# Nanobody mutations against an isochorismatase-like domain-containing protein

The target was an isochorismatase-like domain-containing protein.

Target sequence: MHNIAIPQGSIDRVVSRRGKEHIFDDLEPSKTALIVVDMQNAFMMEGVAHAFVKSAQDIVPNVNRLASAVRRTGGKVVWIQTIWTEEGGSEWSILDSMSLPHWTTKRIGALSRGSKGWELWAGLEVKPEDLVVEKQRFSAFIQGSSELHDILKARGLDTLLITGTVTNVCCESTARDAMMLNYKTIMVSDGNAASTDEEHNASLAAFYSIFGDVMSTGLIISCLQANAKV

Starting nanobody, numbered sequentially along the chain: EVQLQESGGGLVQAGGSLRLSCAASGSINRGDRLGWYRQAPGKQREVVAVIQGEYVRTYVDSVKGRFTISRDNAKNTVYLQMNSLKPEDTAVYYCNVDDVSKPNGEEWGKGTLVTVSS

This is the structural model for those sequences.
């Protein structure tokens, strides 16, 4: 579990601009989607992972708690799997150019549909009513990446809780694009994982500064329960 | 517009097996969400099993380890293998195909009755 530490100066500046620490704490549960980014063996399982994030297993209990709370309060749970395909890969050769060939081979093997790396982590509580969405870029929202935007719009979902791996890569890229697509966007401080506390906290601080909100798992559950219409 | 037809239902004793089939009149897209649902007398329709992205299979807890969903894209067919059947599995079973990117992307079959006697 990361040592979560957003600088007090950053918090003070945000409160000065917004009038409160958590601008999106008045959640509408029925319009809320939990987005679980790339909690796959390719990022979480030693020996299988092409991009192993040691702390990613630590967030599993929090992701499962959030998923349960979102379902109970009428929201939607969406599991994102990054995949590699020949077509998608051929249109993104810049990523390959940034790696030695054996790393590219390892990434392709780990993220091909049906591979061990591609599988969602076995400890995740995936339910039949949840949605599973494939993406082919770091952001789930960039052109050519996924159908997530269409799926969310079709369901009137306008509030996103971002969790998963990697805080400062796929999670941050997705969260920033979500805000720019006019979603109320919350990065879950103890529901994301990066390689280091420094990268994790820098990502949260940057996002919190202008793009959206940052809230803990416990605070989000309290906000969902407070507005549940059951 | 895809039309769905279930088959393979019937009467079976507890502990027995059935295989349900759902034939689609047209192509099922790789990205479609395919599911089996059931409705017992006096109860709401509930999800039983879903397959998404050809490989991701999920089940309601009461059928895990006993039921298996599968698809055959060449035949435009979805299957539900039902093993170790219990009387509480008695229901009308419905096939569902859903293009989740559309507001009205669902299609339903007419249902097939499964009766499990003790």
């Amino acid at each position: 579990m990361h040592n979560i530490a957003i600088p007090q100066g950053s918090i003070d500046r945000v409160v000065s601009r917004r009038g409160k620490e958590h601008i999106f704490d008045d959640l509408e549960p029925s319009k809320t989607a939990l987005i679980v980014v790339d909690m796959q063996n390719a990022f979480m399982m030693e020996g299988v992972a092409h991009a192993f994030v040691k702390s990613a297993q630590d967030i599993v209990p929090n992701v499962n708690r959030l998923a349960s709370a979102v379902r109970r309060t009428g929201g939607k749970v969406v599991w994102i799997q990054t995949i590699w395909t020949e077509e998608g890969g051929s249109e993104w050769s810049i990523l390959d150019s940034m790696s030695l060939p054996h790393w590219t081979t390892k990434r392709i093997g780990a993220l091909s549909r049906g591979s061990k790396g591609w599988e969602l982590w076995a400890g995740l509580e995936v339910k039949p009513e949840d949605l599973v969405v494939e993406k082919q870029r770091f952001s789930a929202f960039i052109q050519g990446s996924s159908e997530l935007h269409d799926i969310l719009k079709a369901r009137g979902l306008d509030t996103l809780l971002i969790t998963g791996t990697v805080t400062n890569v796929c999670c941050e890229s997705t969260a920033r694009d979500a805000m720019m697509l006019n979603y109320k966007t919350i990065m879950v401080s103890d529901g994301n994982a990066a390689s280091t506390d420094e990268e994790h906290n820098a990502s949260l601080a940057a996002f919190y500064s202008i793009f959206g909100d940052v809230m803990s798992t416990g605070l989000i559950i309290s906000c969902l329960q407070a507005n549940a219409k059951v | 517009e895809v039309q769905l037809q279930e088959s393979g239902g019937g009467l079976v004793q507890a502990g027995g097996s059935l295989r349900l089939s759902c034939a689609a009149s047209g192509s099922i897209n790789r990205g479609d969400r395919l599911g089996w649902y059931r409705q017992a007398p006096g109860k709401q329709r509930e999800v039983v099993a879903v397959i998404q992205g050809e490989y991701v299979r999920t089940y309601v807890d009461s059928v895990k380890g006993r039921f298996t969903i599968s698809r055959d894209n060449a035949k435009n067919t979805v299957y539900l293998q039902m093993n170790s059947l219990k009387p509480e599995d008695t229901a009308v079973y419905y096939c569902n195909v859903d293009d989740v990117s559309k507001p009205n992307g669902e299609e339903w079959g007419k249902g097939t009755l499964v009766t499990v006697s003790s």

All structures and changes in binding described here came from computation, not measurement.

Variant 1. R33N replaced a CDR1 arginine that hydrogen-bonded to the backbone of target Pro128. By the model, the variant was far less likely to bind, and the starting nanobody remained the working design. No reliable complex emerged, perhaps because asparagine was too short to reach that backbone.

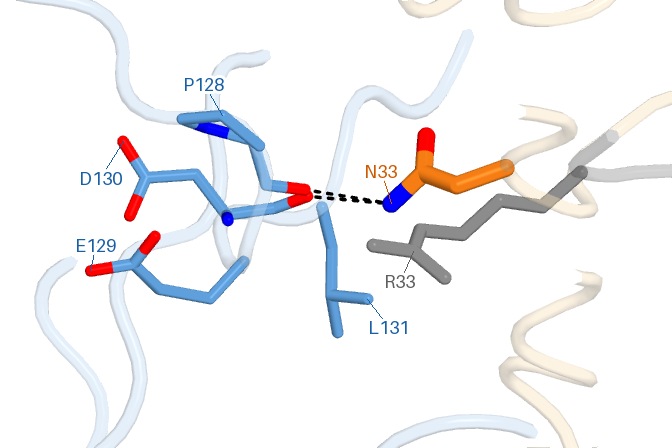
R33N beside target Pro128 to Leu131, with the old side chain in gray, the new one in orange and target residues in blue. Throughout, dashed lines are the polar contacts of just the one model drawn; a bond that most other predictions lack is treated as absent in the text.

Variant 2. D98N removed the charge from a CDR3 aspartate that grazed target Arg155. Binding became much less likely in the model, which could not settle on a placement. The acid may have attracted Arg155 despite their slight contact, or helped shape CDR3.

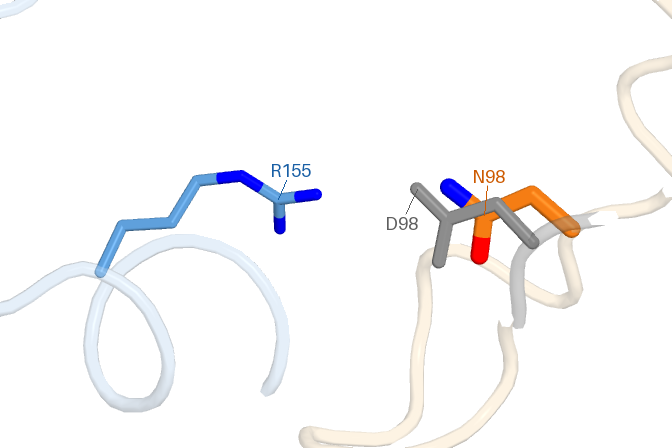
D98N with target Arg155.

Variant 3. V56F+D98E changed a CDR2 valine resting on target Trp118 and Val132, along with the aspartate near target Arg155. The pair was predicted to bind more tightly and became the working design. Phe56 kept the valine's partners and added target Gln81, Leu120 and Val126, while Glu98 formed a salt bridge with Arg155. Binder Tyr55 lost contact with target Gly114. The ring probably filled a largely hydrophobic patch and the longer acid reached its partner more easily, but neither mutation was tested alone.

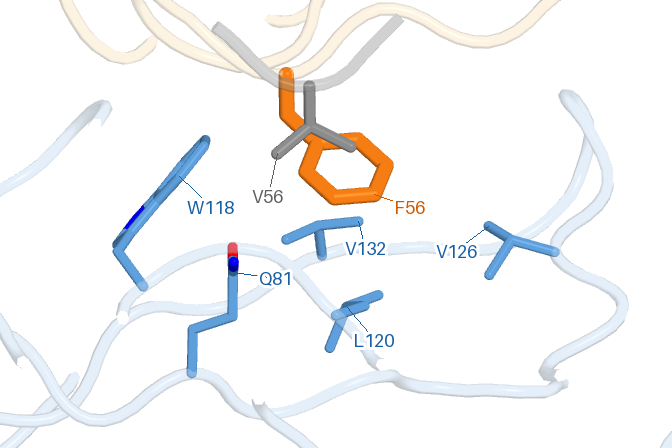
V56F among target Gln81, Trp118, Leu120, Val126 and Val132.

Variant 4. Y59N+P103G altered a CDR2 tyrosine that brushed target Pro128 and a CDR3 proline lying against target Ala154. Predicted binding was weaker, so both were dropped. The new residues only skimmed those partners. Binder Phe56 lost target Gln81 and Trp118, while binder Tyr55 regained target Gly114. Glycine may have loosened CDR3, though either mutation could have been responsible.

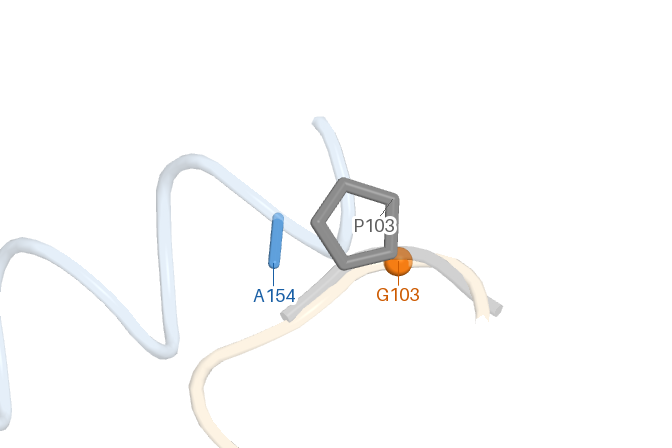
P103G beside target Ala154.

Variant 5. V100T put a hydroxyl on a CDR3 residue that packed against target Ile151 and made a backbone hydrogen bond to target Arg155. The model judged this variant far less likely to bind, and it was set aside. It had no dependable bound pose. Since threonine is about the size of valine, polarity at a hydrophobic contact was the likely cost.

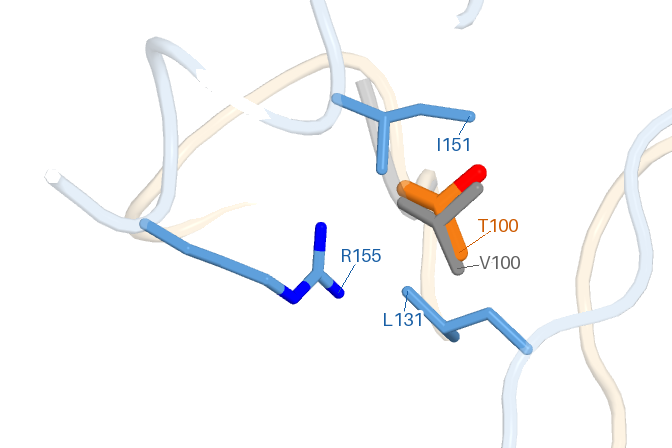
V100T laid onto the working design's pose, with target Leu131, Ile151 and Arg155.

Variant 6. F56Y added a hydroxyl to the CDR2 ring that touched target Gln81, Trp118, Leu120, Val126 and Val132. It was predicted to bind more weakly, and phenylalanine stayed. Tyr56 lost Gln81 and Trp118, and binder Arg30 came near the like charge of target Arg113. The patch may have had no comfortable place for the hydroxyl.

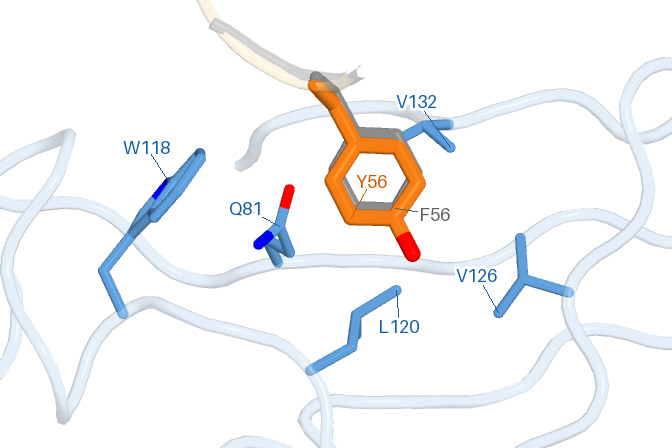
F56Y among target Gln81, Trp118, Leu120, Val126 and Val132.

Variant 7. P103K exchanged the CDR3 proline on target Ala154 for lysine. Predicted binding was essentially unchanged, and the working design kept proline. Lys103 made only glancing contact with Ala154, and binder Phe56 lost target Trp118, suggesting that neither close contact was indispensable.

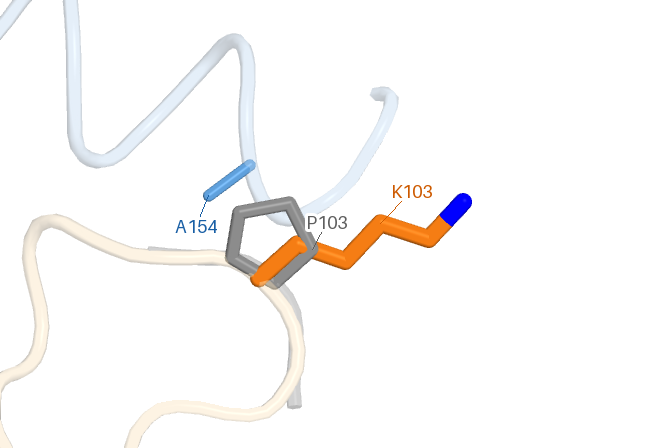
P103K beside target Ala154.

Variant 8. T58W+V100D replaced a CDR2 threonine lying across target Val126, Lys127 and Pro128, and the CDR3 valine that met target Ile151 and Arg155. Much weaker binding was predicted, and neither was kept. Trp58 touched Pro128 and hydrogen-bonded to the Val126 backbone. Asp100 kept the backbone bond, gained a salt bridge with Arg155 and touched target Leu131, while binder Arg33 gained a bond to the backbone of target Asp130. However, the Ile151 contact disappeared, and binder Phe56 lost target Gln81, Trp118 and Leu120. The new polar bonds apparently could not repay the lost packing.

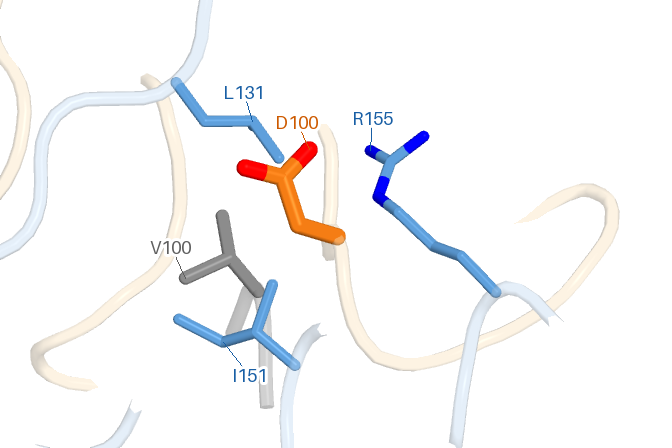
V100D with target Leu131, Ile151 and Arg155.

Variant 9. P103L substituted leucine for the proline against target Ala154. This variant was predicted to bind more weakly and went no further. Leu103 scarcely reached Ala154, and binder Phe56 lost target Gln81. The contacts did not explain why leucine fared worse than lysine.

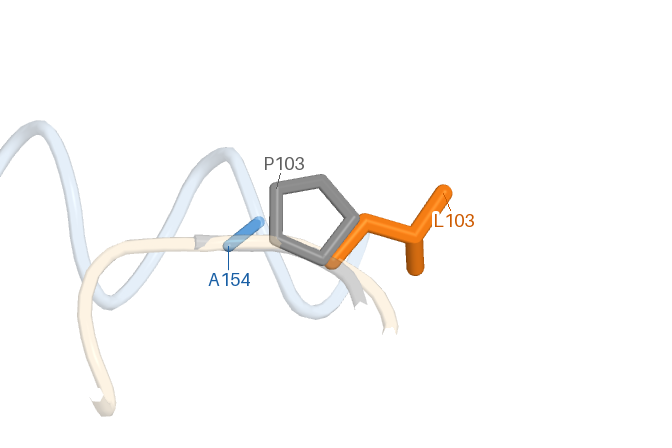
P103L beside target Ala154.

Variant 10. R33Y placed an aromatic ring where the CDR1 arginine bonded to the backbone of target Pro128. The modelled likelihood of binding fell sharply, so arginine stayed. No convincing complex formed, possibly because a rigid ring could not position its hydrogen-bond donor as the flexible arginine did.

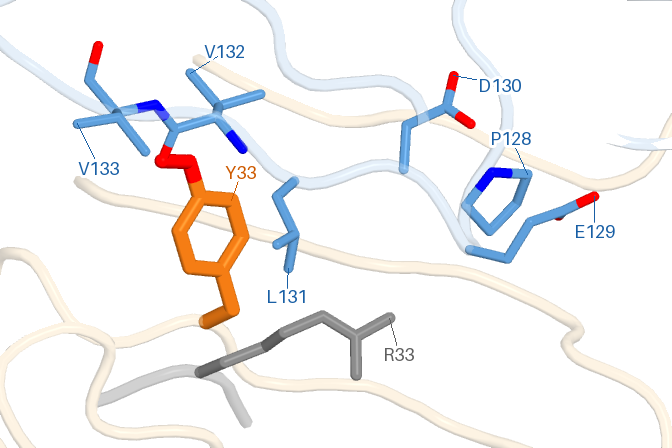
R33Y beside target Pro128 to Val133.

Variant 11. R33I swapped the same arginine, with its bond to target Pro128, for a branched hydrophobic residue. It too was far less likely to bind, by the model, and was discarded. Its placement was uncertain. The losses with amide, aromatic and aliphatic side chains pointed to a need for arginine's reach, donor groups or charge.

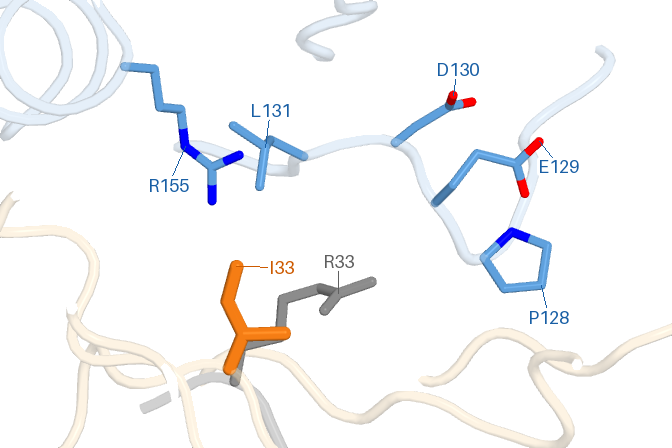
R33I with target Pro128 to Leu131 and Arg155.

Variant 12. T58D introduced an acid where the CDR2 threonine lay on target Val126, Lys127 and Pro128. The model made binding much less likely, and threonine was retained. No trustworthy pose was found. Despite the nearby lysine, this surface probably suited a small neutral residue better than a charge that would have to shed water.

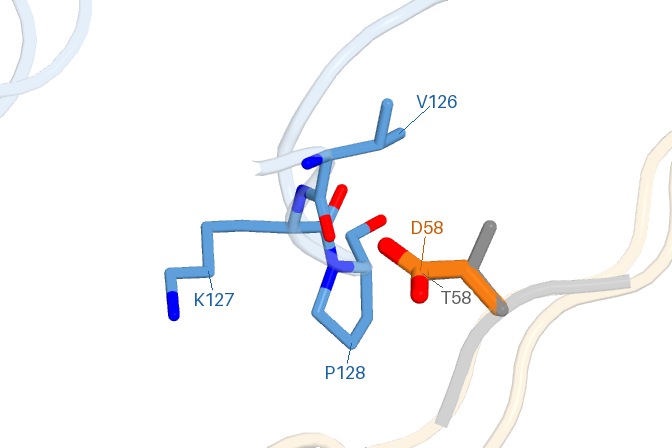
T58D laid onto the working design's pose, with target Val126, Lys127 and Pro128.

Variant 13. Y55F+F56W changed adjacent CDR2 rings: the tyrosine on target Arg113 and Trp118, and the phenylalanine in the hydrophobic patch. The variant was predicted to bind far more weakly and was not adopted. Phe55 kept the tyrosine's partners and added target Gly114, but Trp56 held only target Leu120 and Val132. Tryptophan may have been too bulky, although the missing hydroxyl could also have mattered.

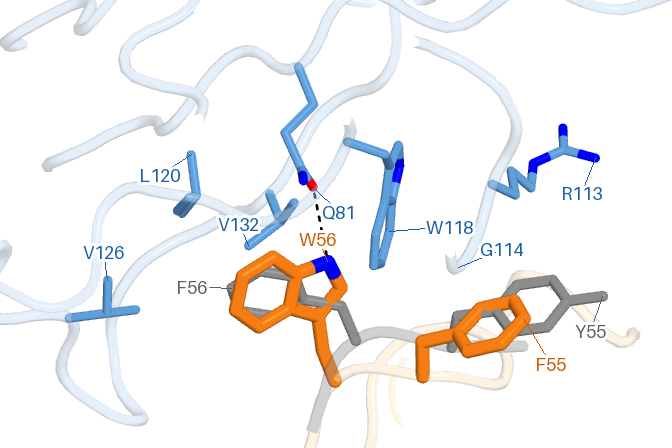
Y55F+F56W with target residues including Arg113, Trp118, Leu120 and Val132.

Variant 14. G53N added a side chain at a CDR2 position that had no consistent target contact. Tighter binding was predicted, and Asn53 joined Phe56 and Glu98 in the working design. It hydrogen-bonded to the backbone of target Val132 and lay against target Glu134. Binder Arg30 gained a salt bridge with Glu134 while nearing the positive target Arg113, and binder Asp61 lost a salt bridge with target Lys127. The added hold on this target strand plausibly outweighed those costs.

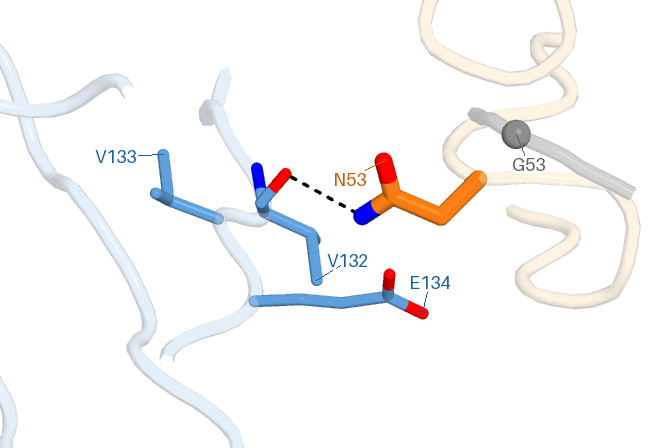
G53N beside target Val132, Val133 and Glu134.

Variant 15. N53L+V100I replaced the asparagine on target Val132 and Glu134 and enlarged the valine on target Ile151 and Arg155. Predicted binding stayed about level, leaving the working design as it was. Leu53 gave up the hydrogen bond but packed against both strand residues, and Ile100 preserved the valine's contacts. Binder Tyr55 lost target Arg113, and binder Phe56 lost target Gln81. Packing may have substituted for the bond, or the mutations may have offset each other.

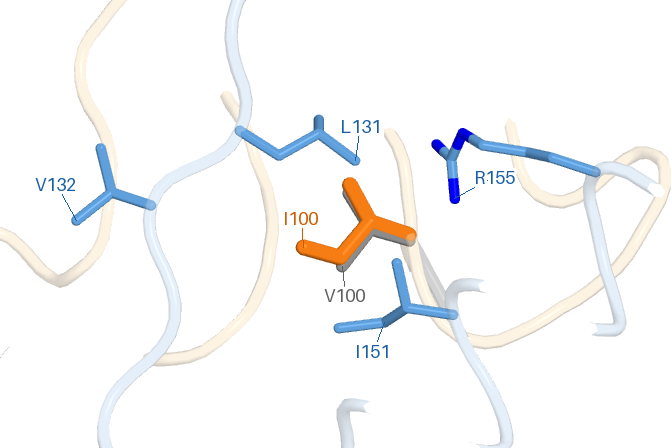
V100I with target Leu131, Val132, Ile151 and Arg155.

Variant 16. Y55F+F56L removed the hydroxyl from the tyrosine on target Arg113 and Trp118 and replaced the ring in the hydrophobic patch with leucine. The pair was predicted to bind more weakly and was dropped. Phe55 kept its partners and binder Val100 gained target Leu131, but Leu56 reached only target Leu120 and Val132. Poorer coverage of the patch was a likely cause, though Y55F was not tested separately.

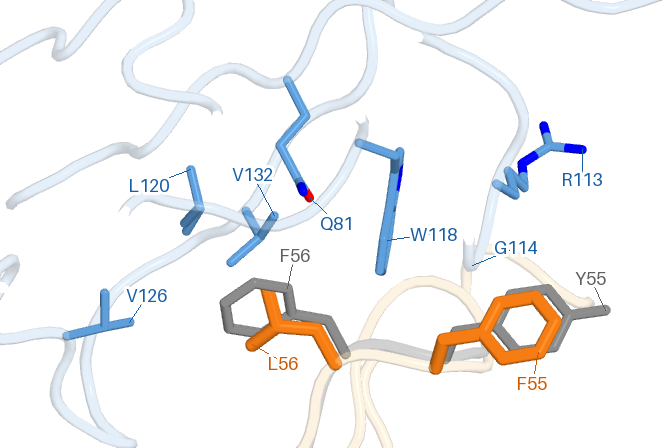
Y55F+F56L with target residues including Arg113, Trp118, Leu120 and Val132.

Variant 17. N29S shortened a CDR1 residue with no lasting contact with the target. It made no appreciable difference to predicted binding and was not carried forward. Ser29 likewise found no regular partner, which probably explained the result.

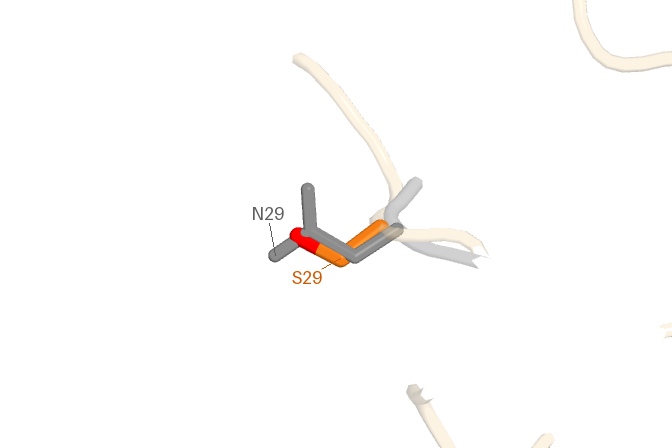
N29S, with no target residue close enough to be drawn.

The best design overall was variant 14, carrying G53N+V56F+D98E. It was predicted to bind far more tightly than the starting nanobody, and its interface was modelled with confidence.

Final sequence: EVQLQESGGGLVQAGGSLRLSCAASGSINRGDRLGWYRQAPGKQREVVAVIQNEYFRTYVDSVKGRFTISRDNAKNTVYLQMNSLKPEDTAVYYCNVEDVSKPNGEEWGKGTLVTVSS

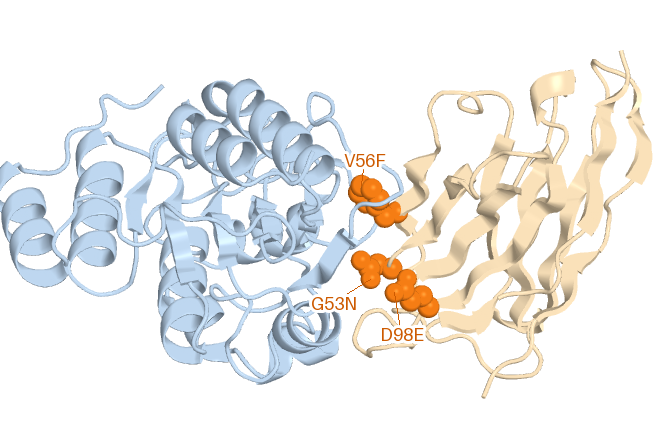
The final complex, with the target in pale blue, the binder in pale orange and the mutated side chains as orange spheres.

The predictions favored a binder that gripped the target backbone from Pro128 to Val132 with hydrogen-bonding side chains, namely Arg33, Gln52 and Asn53, although leucine at 53 was tolerated alongside V100I. Around those bonds they favored close packing: binder Phe56 in the patch around target Leu120 and Val132, a small neutral Thr58 against target Val126 to Pro128, and valine or possibly isoleucine at 100 against target Ile151. An acid at binder position 98 suited target Arg155. Binder Val47 and Val50 rested on target Pro128 but, like Gln52, went untested, and binder Tyr55 on target Arg113 and Trp118 was never changed alone.

The predictions disfavored replacing binder Arg33, neutralizing position 98, and placing a polar residue at 100, an acid at 58, tyrosine at 56 or leucine at 103. Combinations carrying tryptophan or leucine at 56, tryptophan at 58 or glycine at 103 also lost ground. In the model, extra polar bonds paid off when the hydrophobic packing around them was preserved.